Side-chain substitutions in a minibinder against a Chryseobacterium HAD-IA family hydrolase

The surface covered by the binder comprised exposed strands of the target, a neighbouring stretch of helix and loop rich in hydrophobic and lysine side chains, and the end of the chain. The target was a HAD-IA family hydrolase from Chryseobacterium, possibly a single domain of it, and the binder was a 91-residue miniprotein.

Target sequence: MKLKIRETTINILSNTGFIKGKTMRKFLINEDLDQYIDFHIYSDEANCSKPDPKIFQEVKNQLKNQDLDSAQILHIGDNPIADYKGAKDFGFNAHLLRPKI

Starting binder sequence: QYVISISLALKLGMDPKQEKRLFKLVREDAKNDPDYSDYDFLNMSDEEFIKLIKKYGGGEGLPVLRPVIEFRKKYKPSKKSFEELIKIVDN

Predicted structure:
Amino acid sequence: MKLKIRETTINILSNTGFIKGKTMRKFLINEDLDQYIDFHIYSDEANCSKPDPKIFQEVKNQLKNQDLDSAQILHIGDNPIADYKGAKDFGFNAHLLRPKI
Amino acid sequence: QYVISISLALKLGMDPKQEKRLFKLVREDAKNDPDYSDYDFLNMSDEEFIKLIKKYGGGEGLPVLRPVIEFRKKYKPSKKSFEELIKIVDN
Repeated sequence: MKLKIRETTINILSNTGFIKGKTMRKFLINEDLDQYIDFHIYSDEANCSKPDPKIFQEVKNQLKNQDLDSAQILHIGDNPIADYKGAKDFGFNAHLLRPKI
Repeated sequence: QYVISISLALKLGMDPKQEKRLFKLVREDAKNDPDYSDYDFLNMSDEEFIKLIKKYGGGEGLPVLRPVIEFRKKYKPSKKSFEELIKIVDN
């Protein structure tokens, strides 16, 4: 049995719109990316959306270490309000992606 | 323990073949989903479907996801290594 111990958790936290979370999960599986993602949070499944603090709290709820300092969480997104301001206001570290990487 | 939380956005950085695979999945899921009843996905062209996804899709999370996965393989998490991650995702 292979014990998987990771010091860095990677999760998806996305507001869904036209494409629902269930479809995004299937897509990530088909692209061979899901195996590297520890958990997914999609707004249509959570019934709340960024920048609502409830959805950032759900990141902490999904972590197995409930004592984790919020400053040890880095949220990366491209929306200055939903991603950057929302995560910063909740207490996460945040990085706003540049449009032309 | 550190956490990297990524907002997925498939609108930018997705290659056309990957986009077509996504569109096929969305159309398949939509066939029996009443939330999509206002759309005629069976008769919609791929070009129209691309426009809808790009109009309502998020930012740039998918191009970032692979670099983040590779970062985790190479580095122990720390405040210093997260500064290096930020440089990677910005370039």

All structures and binding effects described here were computed, and none were measured. Each mutant was made from and compared with the template, meaning the best design up to that point. Substitutions were always in the binder.

The valine 89 to isoleucine mutant was evaluated, and the change was predicted to be inconsequential. Val89, in the binder's fourth helix, had rested against target Leu97. The larger isoleucine only grazed target Ile76, His95 and Leu97, so its extra carbon apparently added no useful packing. The template was kept.

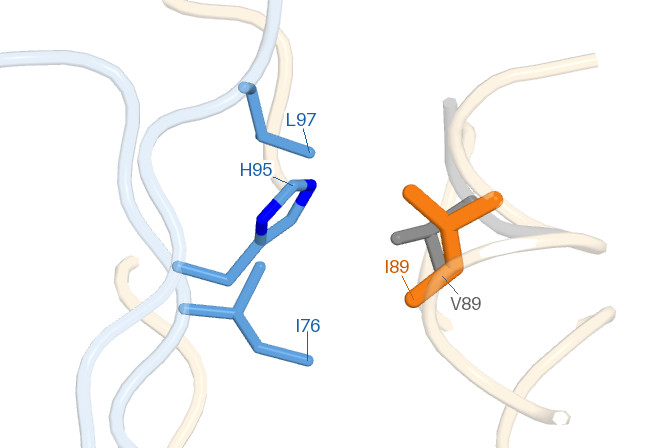
Valine 89 to isoleucine beside target Ile76, His95 and Leu97, with the old side chain gray, the new one orange and target residues blue. Dashes in these pictures mark polar contacts in a single prediction; a bond that most other predictions lack is treated as absent in the text.

In silico, leucine 8 to methionine with leucine 62 to glutamate left affinity essentially unaltered. On the binder's strand, methionine reproduced the leucine's packing against target Ile12, Met24 and Leu28. In the third helix, Glu62 gave up the contact with target Phe27, which therefore seemed dispensable in this combination. Neither substitution was adopted.

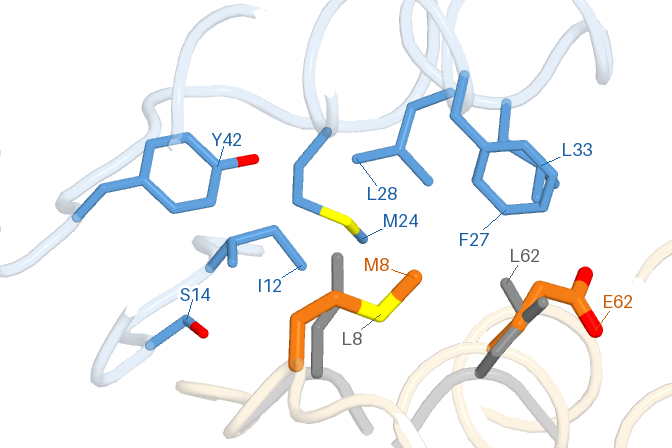
Leucine 8 to methionine and leucine 62 to glutamate, with target Ile12, Met24, Phe27, Leu28 and Leu33.

All told, the mutant combining aspartate 33 to tryptophan and isoleucine 69 to valine was predicted to bind far more weakly, and was discarded. Binder Asp33, in a loop, had formed salt bridges with target Lys20 and Lys22, while Ile69, in the third helix, had met target Tyr36. Tryptophan cannot supply that charge and valine has less reach, but no reliable complex emerged to show which mattered.

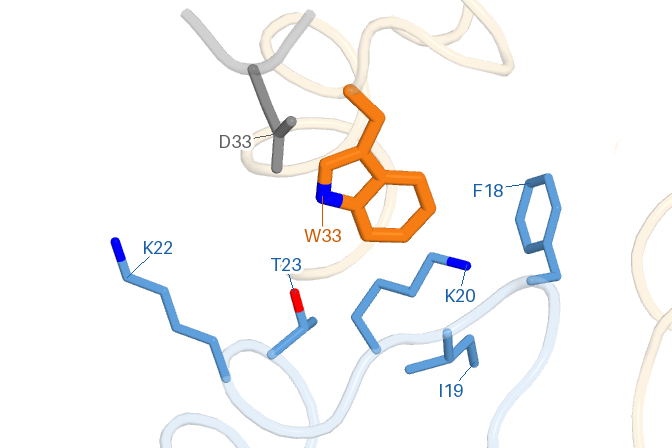
Aspartate 33 to tryptophan, with target Phe18, Ile19, Lys20, Lys22 and Thr23.

For leucine 65 to valine, the computed verdict was neutral, and the template stood. Leu65, in the binder's third helix, had reached target Leu33 and Ile37. Valine retained only Leu33, suggesting that a shorter hydrophobic side chain sufficed, although a new salt bridge between binder Asp90 and target Arg98 may have compensated.

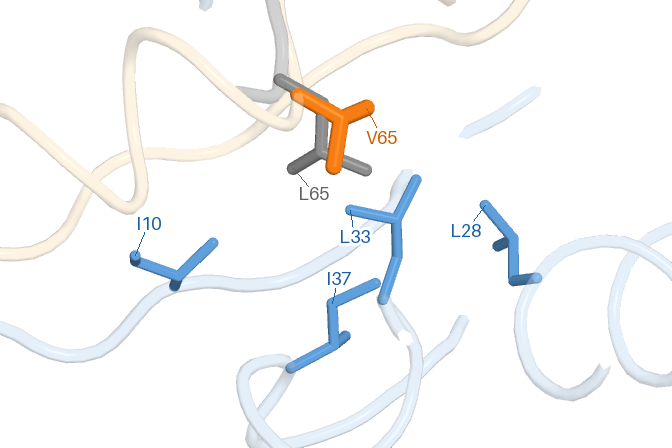
Leucine 65 to valine, with target Ile10, Leu28, Leu33 and Ile37.

Leucine 25 to isoleucine with valine 26 to glutamate was expected to lower affinity, and was not retained. Both lay in the binder's first helix. Ile25 preserved packing on target Thr23, Lys26 and Phe27 and added Asn30. Glu26 exchanged valine's packing on target Thr23 for a hydrogen bond but put a carboxylate beside nonpolar Ile19, a plausible though unisolated cause of the loss.

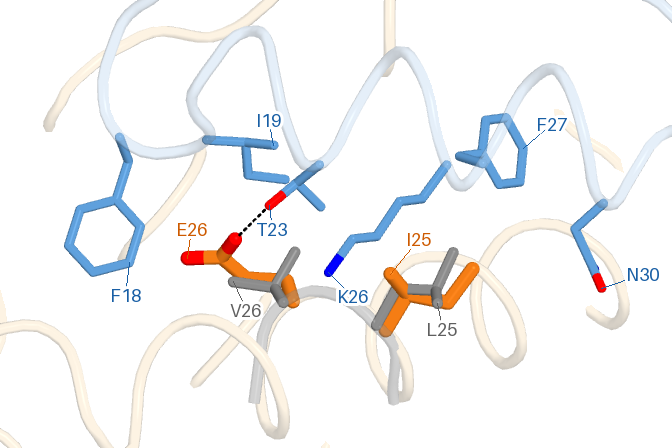
Leucine 25 to isoleucine and valine 26 to glutamate, with target Ile19, Thr23, Lys26, Phe27 and Asn30.

The mutant carrying isoleucine 6 to arginine and phenylalanine 49 to isoleucine was predicted to bind more weakly, and was set aside. The binder's strand had paired through the Ile6 backbone with target Asn11 and Leu13, and with arginine only Asn11 remained. In the second helix, Ile49 still met target Phe18, but without an aromatic ring. Either looser pairing or poorer packing could have been responsible.

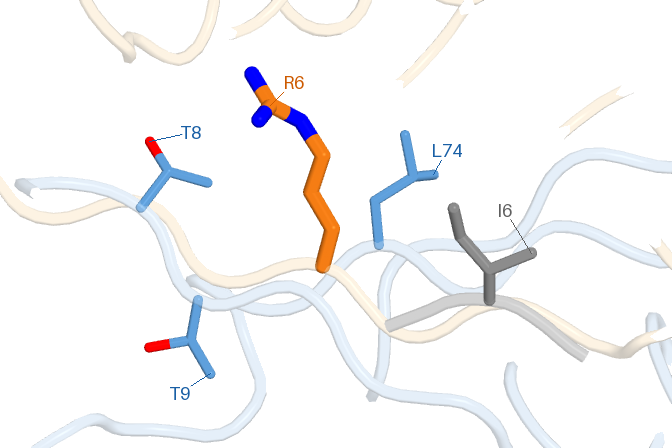
Isoleucine 6 to arginine near target Thr8, Thr9 and Leu74, with the old binder laid onto the new pose.

Leucine 8 to glutamine was judged inconsequential for predicted binding, and was not kept. The polar side chain stayed against target Met24 but lost Ile12, Leu28 and the backbone hydrogen bond to Ser14. Together with the earlier methionine, this suggested a tolerant binder position.

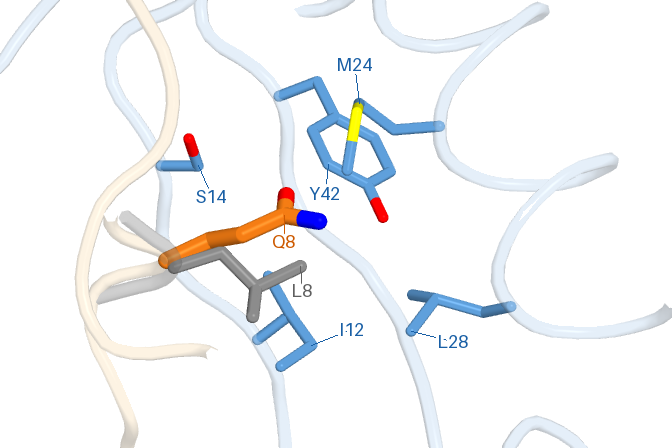
Leucine 8 to glutamine, with target Ile12, Ser14, Met24 and Leu28.

In silico, phenylalanine 49 to tyrosine with aspartate 90 to tyrosine lowered affinity, so the template remained. Tyr49 lost the packing on target Phe18, perhaps because its hydroxyl fitted this nonpolar site poorly. Tyr90, in the fourth helix, kept the hydrogen bond to target His95 and added backbone bonds to Leu96 and Arg98, while binder Val89 left target Leu97. The added contacts did not translate into a net gain.

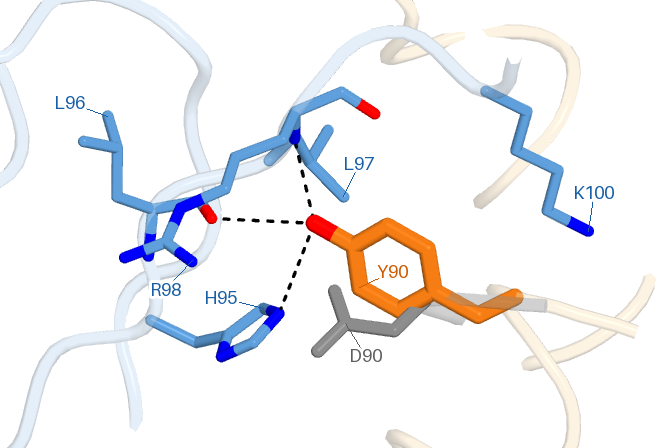
Aspartate 90 to tyrosine, with target His95, Leu96, Leu97, Arg98 and Lys100.

Overall, the mutant with aspartate 29 to tyrosine and isoleucine 69 to leucine was modelled as a weaker binder, and was dropped. Asp29, in the first helix, had hydrogen-bonded to target Thr23 and formed a salt bridge with Lys26, whereas tyrosine merely lay against Lys26. Binder Asp33 also lost its bridge to target Lys20. Leu69 still met target Tyr36, making the lost polar pairing the more visible explanation.

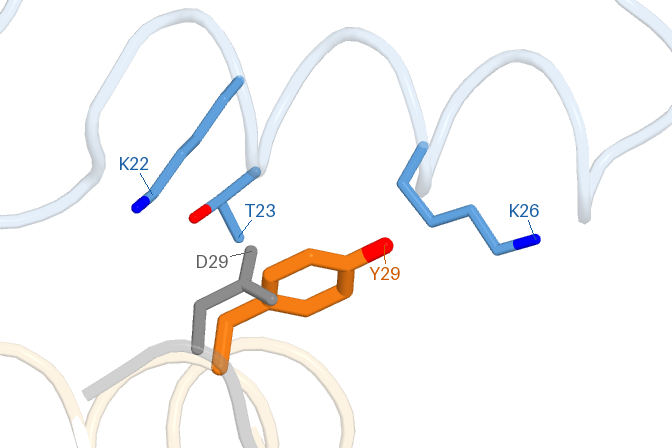
Aspartate 29 to tyrosine, with target Lys22, Thr23 and Lys26.

The predicted effect of leucine 10 to asparagine was negligible, and the template was unchanged. This binder loop residue had made no persistent target contact, and asparagine only brushed target Asp78, so there was probably little to gain or lose.

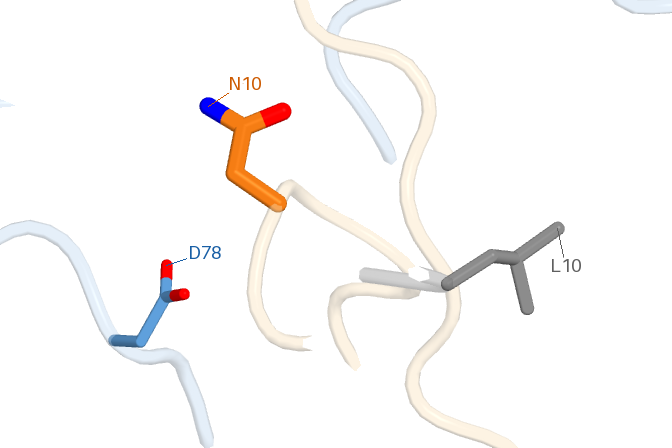
Leucine 10 to asparagine near target Asp78, with the old binder laid onto the new pose.

Glutamine 1 to valine with isoleucine 69 to leucine was expected to reduce affinity, and was not adopted. At the binder's N terminus, valine traded a hydrogen bond to target Thr9 for packing on Leu68. Leu69 again kept target Tyr36. Every mutant altering Ile69 had now fared worse, hinting that its shape mattered, but it was never changed alone.

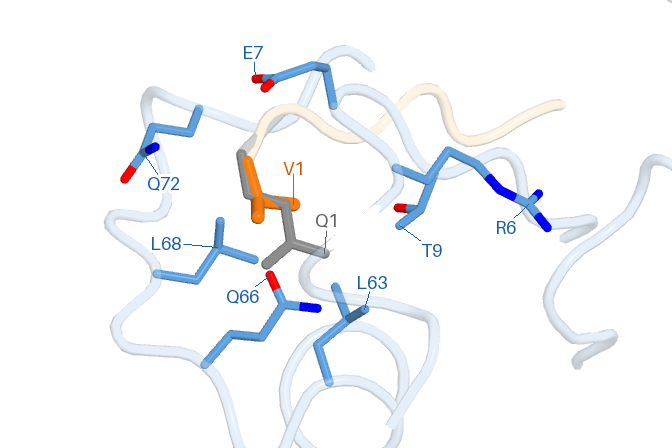
Glutamine 1 to valine, with target Thr9, Leu68 and Gln72.

All told, the mutant with aspartate 35 to leucine and isoleucine 86 to valine was predicted to bind more strongly, and became the template. Leu35 gave up a salt bridge with target Lys20 but still lay against it, as suits the lysine's hydrocarbon stem. Neighbouring binder Tyr36 gained packing on target Ile19 and hydrogen bonds to Thr23 and the Lys20 backbone. Val86, in the fourth helix, kept target His95. A better-seated loop was a plausible explanation, though the substitutions were not separated.

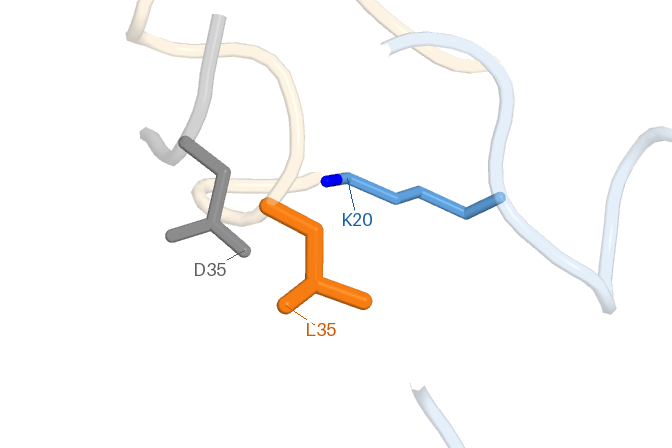
Aspartate 35 to leucine beside target Lys20.

The computed verdict on leucine 85 to phenylalanine with aspartate 90 to leucine was detrimental, and the new template stood. In the fourth helix, Phe85 settled against target Leu74, which leucine had only grazed. Leu90 packed on target Ile76 and His95 but forfeited hydrogen bonds to His95 and Arg98. As with Tyr90, binder Val89 lost target Leu97, suggesting that larger, uncharged residues at position 90 disturbed this helix's fit.

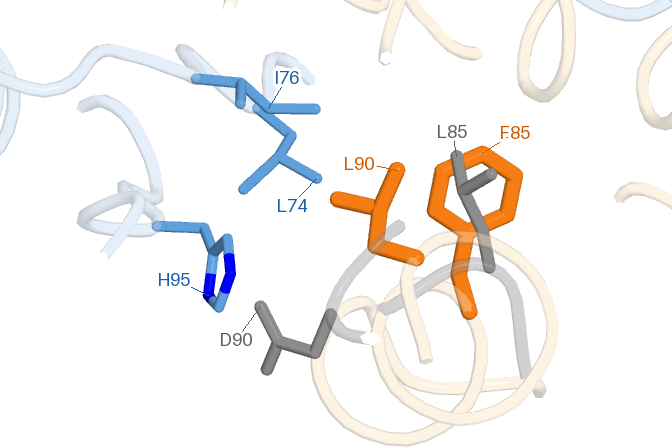
Aspartate 90 to leucine and leucine 85 to phenylalanine near target Leu74, Ile76 and His95, with the old binder laid onto the new pose.

In silico, glutamate 60 to arginine raised affinity, and it was carried into the template. The glutamate, in a binder loop, had sat close to the like charge of target Asp78. Arginine instead extended along target Leu97 and Lys100 and hydrogen-bonded to the Arg98 backbone, as binder Asp90 now also did. The gain probably reflected both relief of repulsion and a long side chain able to reach the target's tail.

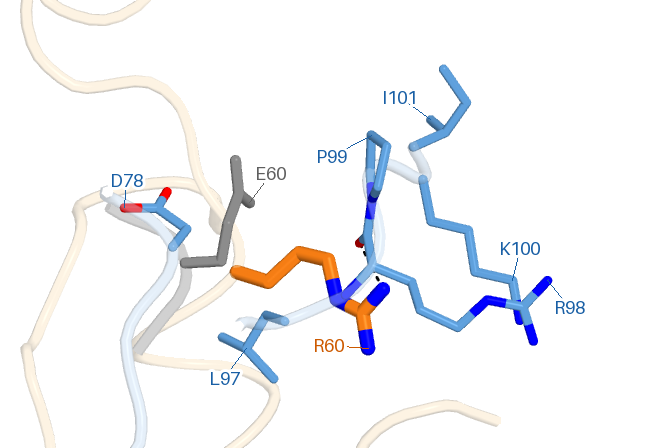
Glutamate 60 to arginine, with target Asp78, Leu97, Arg98 and Lys100.

The mutant combining tyrosine 2 to phenylalanine and leucine 35 to aspartate was predicted to bind far more weakly, and was rejected. Phe2 made backbone bonds to target Glu7 and Thr9 and touched Gln72, where the template's tyrosine had no stable contact. Asp35 restored the salt bridge to target Lys20, but binder Tyr36 lost target Ile19 and Thr23. This reversal supported a role for Leu35 in seating the loop, although Phe2 could have contributed.

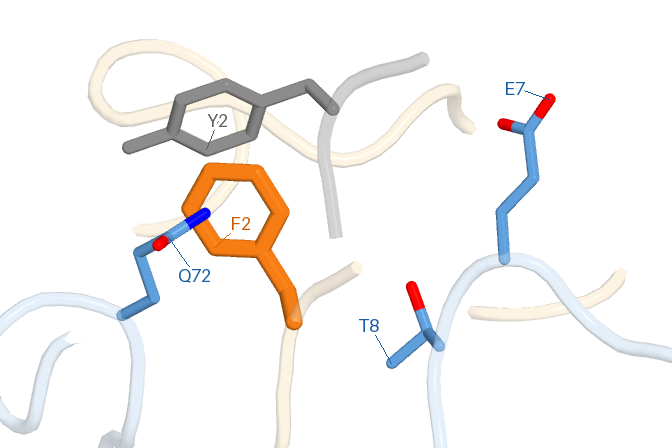
Tyrosine 2 to phenylalanine near target Glu7, Thr8 and Gln72, with the old binder laid onto the new pose.

Leucine 52 to isoleucine with valine 89 to phenylalanine was computed to be detrimental, and neither was kept. Ile52, in the second helix, still met target Phe18, and Phe89 still met Leu97. However, binder Arg60 lost target Leu97, and binder Asp90 lost its His95 packing and Arg98 backbone bond. The ring may have crowded a site that had accommodated isoleucine.

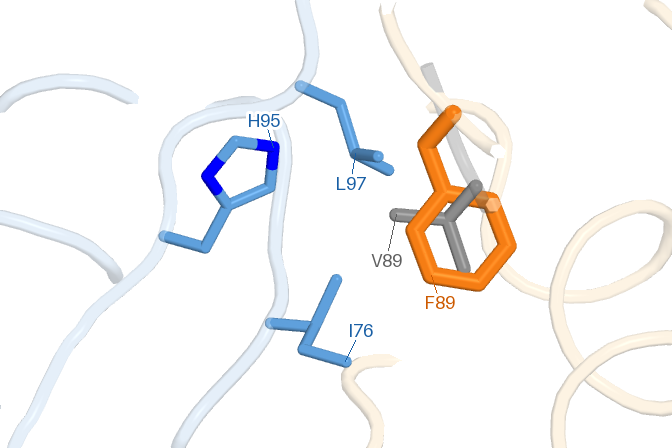
Valine 89 to phenylalanine, with target Ile76, His95 and Leu97.

Valine 26 to histidine with phenylalanine 49 to tyrosine was expected to lower affinity, and the template was retained. His26 spread from target Ile19 onto Phe18 and Thr23, while Tyr49 only skimmed Phe18 and Ile19, which phenylalanine had packed against. Binder Tyr36 lost target Ile19 and Lys20. Both substitutions brought polar bulk into one hydrophobic cluster, and either may have disrupted it.

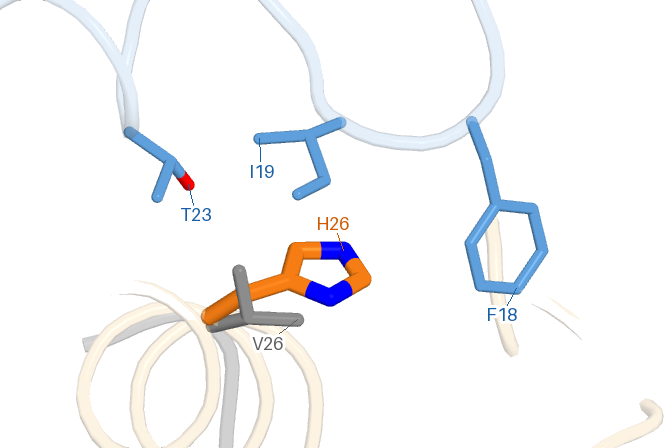
Valine 26 to histidine, with target Phe18, Ile19 and Thr23.

On its own, the valine 26 to glutamate mutant was predicted to bind far more weakly, and was discarded. Glutamate lay against target Phe18 and Ile19, nonpolar residues that could not offset its charge. Binder Asp33 lost its salt bridge to target Lys22, and binder Leu35 left target Lys20. Consistent with the earlier mutants at this position, the site appeared to need a small hydrophobic side chain.

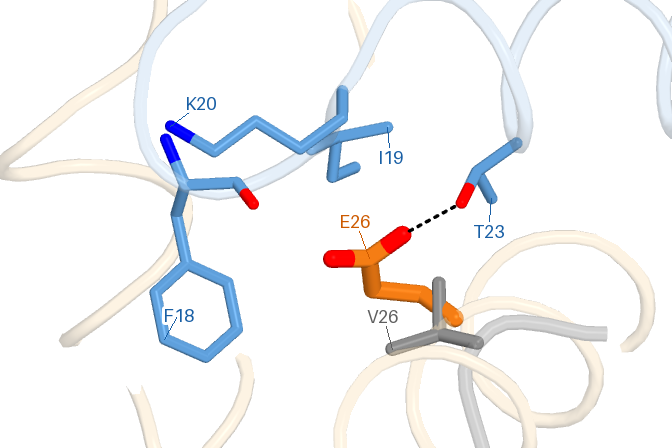
Valine 26 to glutamate, with target Phe18, Ile19, Lys20 and Thr23.

For lysine 73 to arginine with phenylalanine 82 to leucine, the predicted verdict was neutral, and the template stayed. Binder Lys73 had only brushed target Tyr36, and arginine made no lasting contact. In the fourth helix, Leu82 surrendered most of the ring's packing on target Gln72, Ile73 and Leu74. New contacts from binder Ser5 and Ile6 may have offset that loss.

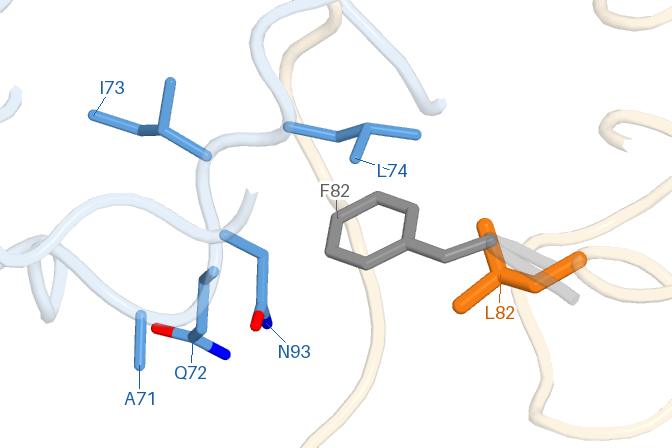
Phenylalanine 82 to leucine, with target Gln72, Ile73 and Leu74.

The best design therefore carried aspartate 35 to leucine, glutamate 60 to arginine and isoleucine 86 to valine. Its interface was modelled with confidence, and it was predicted to bind far better than the starting design.

Final binder sequence: QYVISISLALKLGMDPKQEKRLFKLVREDAKNDPLYSDYDFLNMSDEEFIKLIKKYGGGRGLPVLRPVIEFRKKYKPSKKSFEELVKIVDN

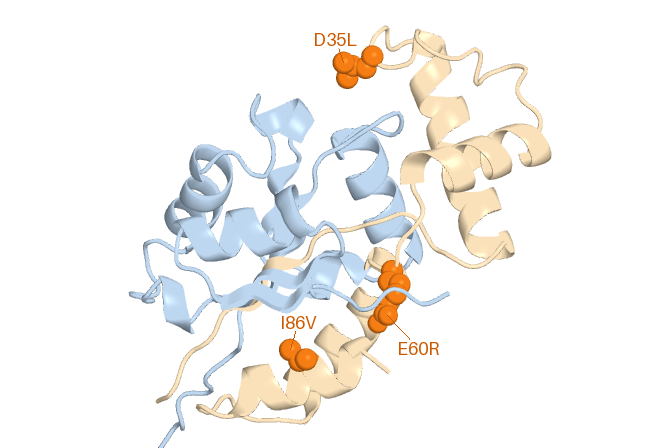
The whole final complex, with the target pale blue, the binder pale orange and side chains differing from the start as orange spheres.

The predictions favored a binder whose residues 4 to 7 paired through their backbone with target Thr9, Asn11, Leu74 and Ile76, and which enclosed target Phe18 and Ile19 in a hydrophobic cluster. That cluster included small, nonpolar Val26 and aromatic Tyr36 and Phe49. Around the target's lysines, the favored binder had acidic residues at 29 and 33 for Lys26 and Lys22, but leucine at 35 against Lys20. At the target's tail, it had a long, basic Arg60, a compact aliphatic residue at 89 against Leu97, and Asp90 bonding to His95 and Arg98. Binder Ile69 was best left against target Tyr36, whereas positions 8, 10 and 65 tolerated the changes tried.

The clearest things to avoid, according to the predictions, were glutamate at binder position 26 and glutamate at 60, close to target Asp78. Evidence from paired substitutions also argued, less firmly, against replacing binder Phe49, placing a ring at 89, or exchanging the aspartates at 29, 33 and 90 for larger uncharged side chains.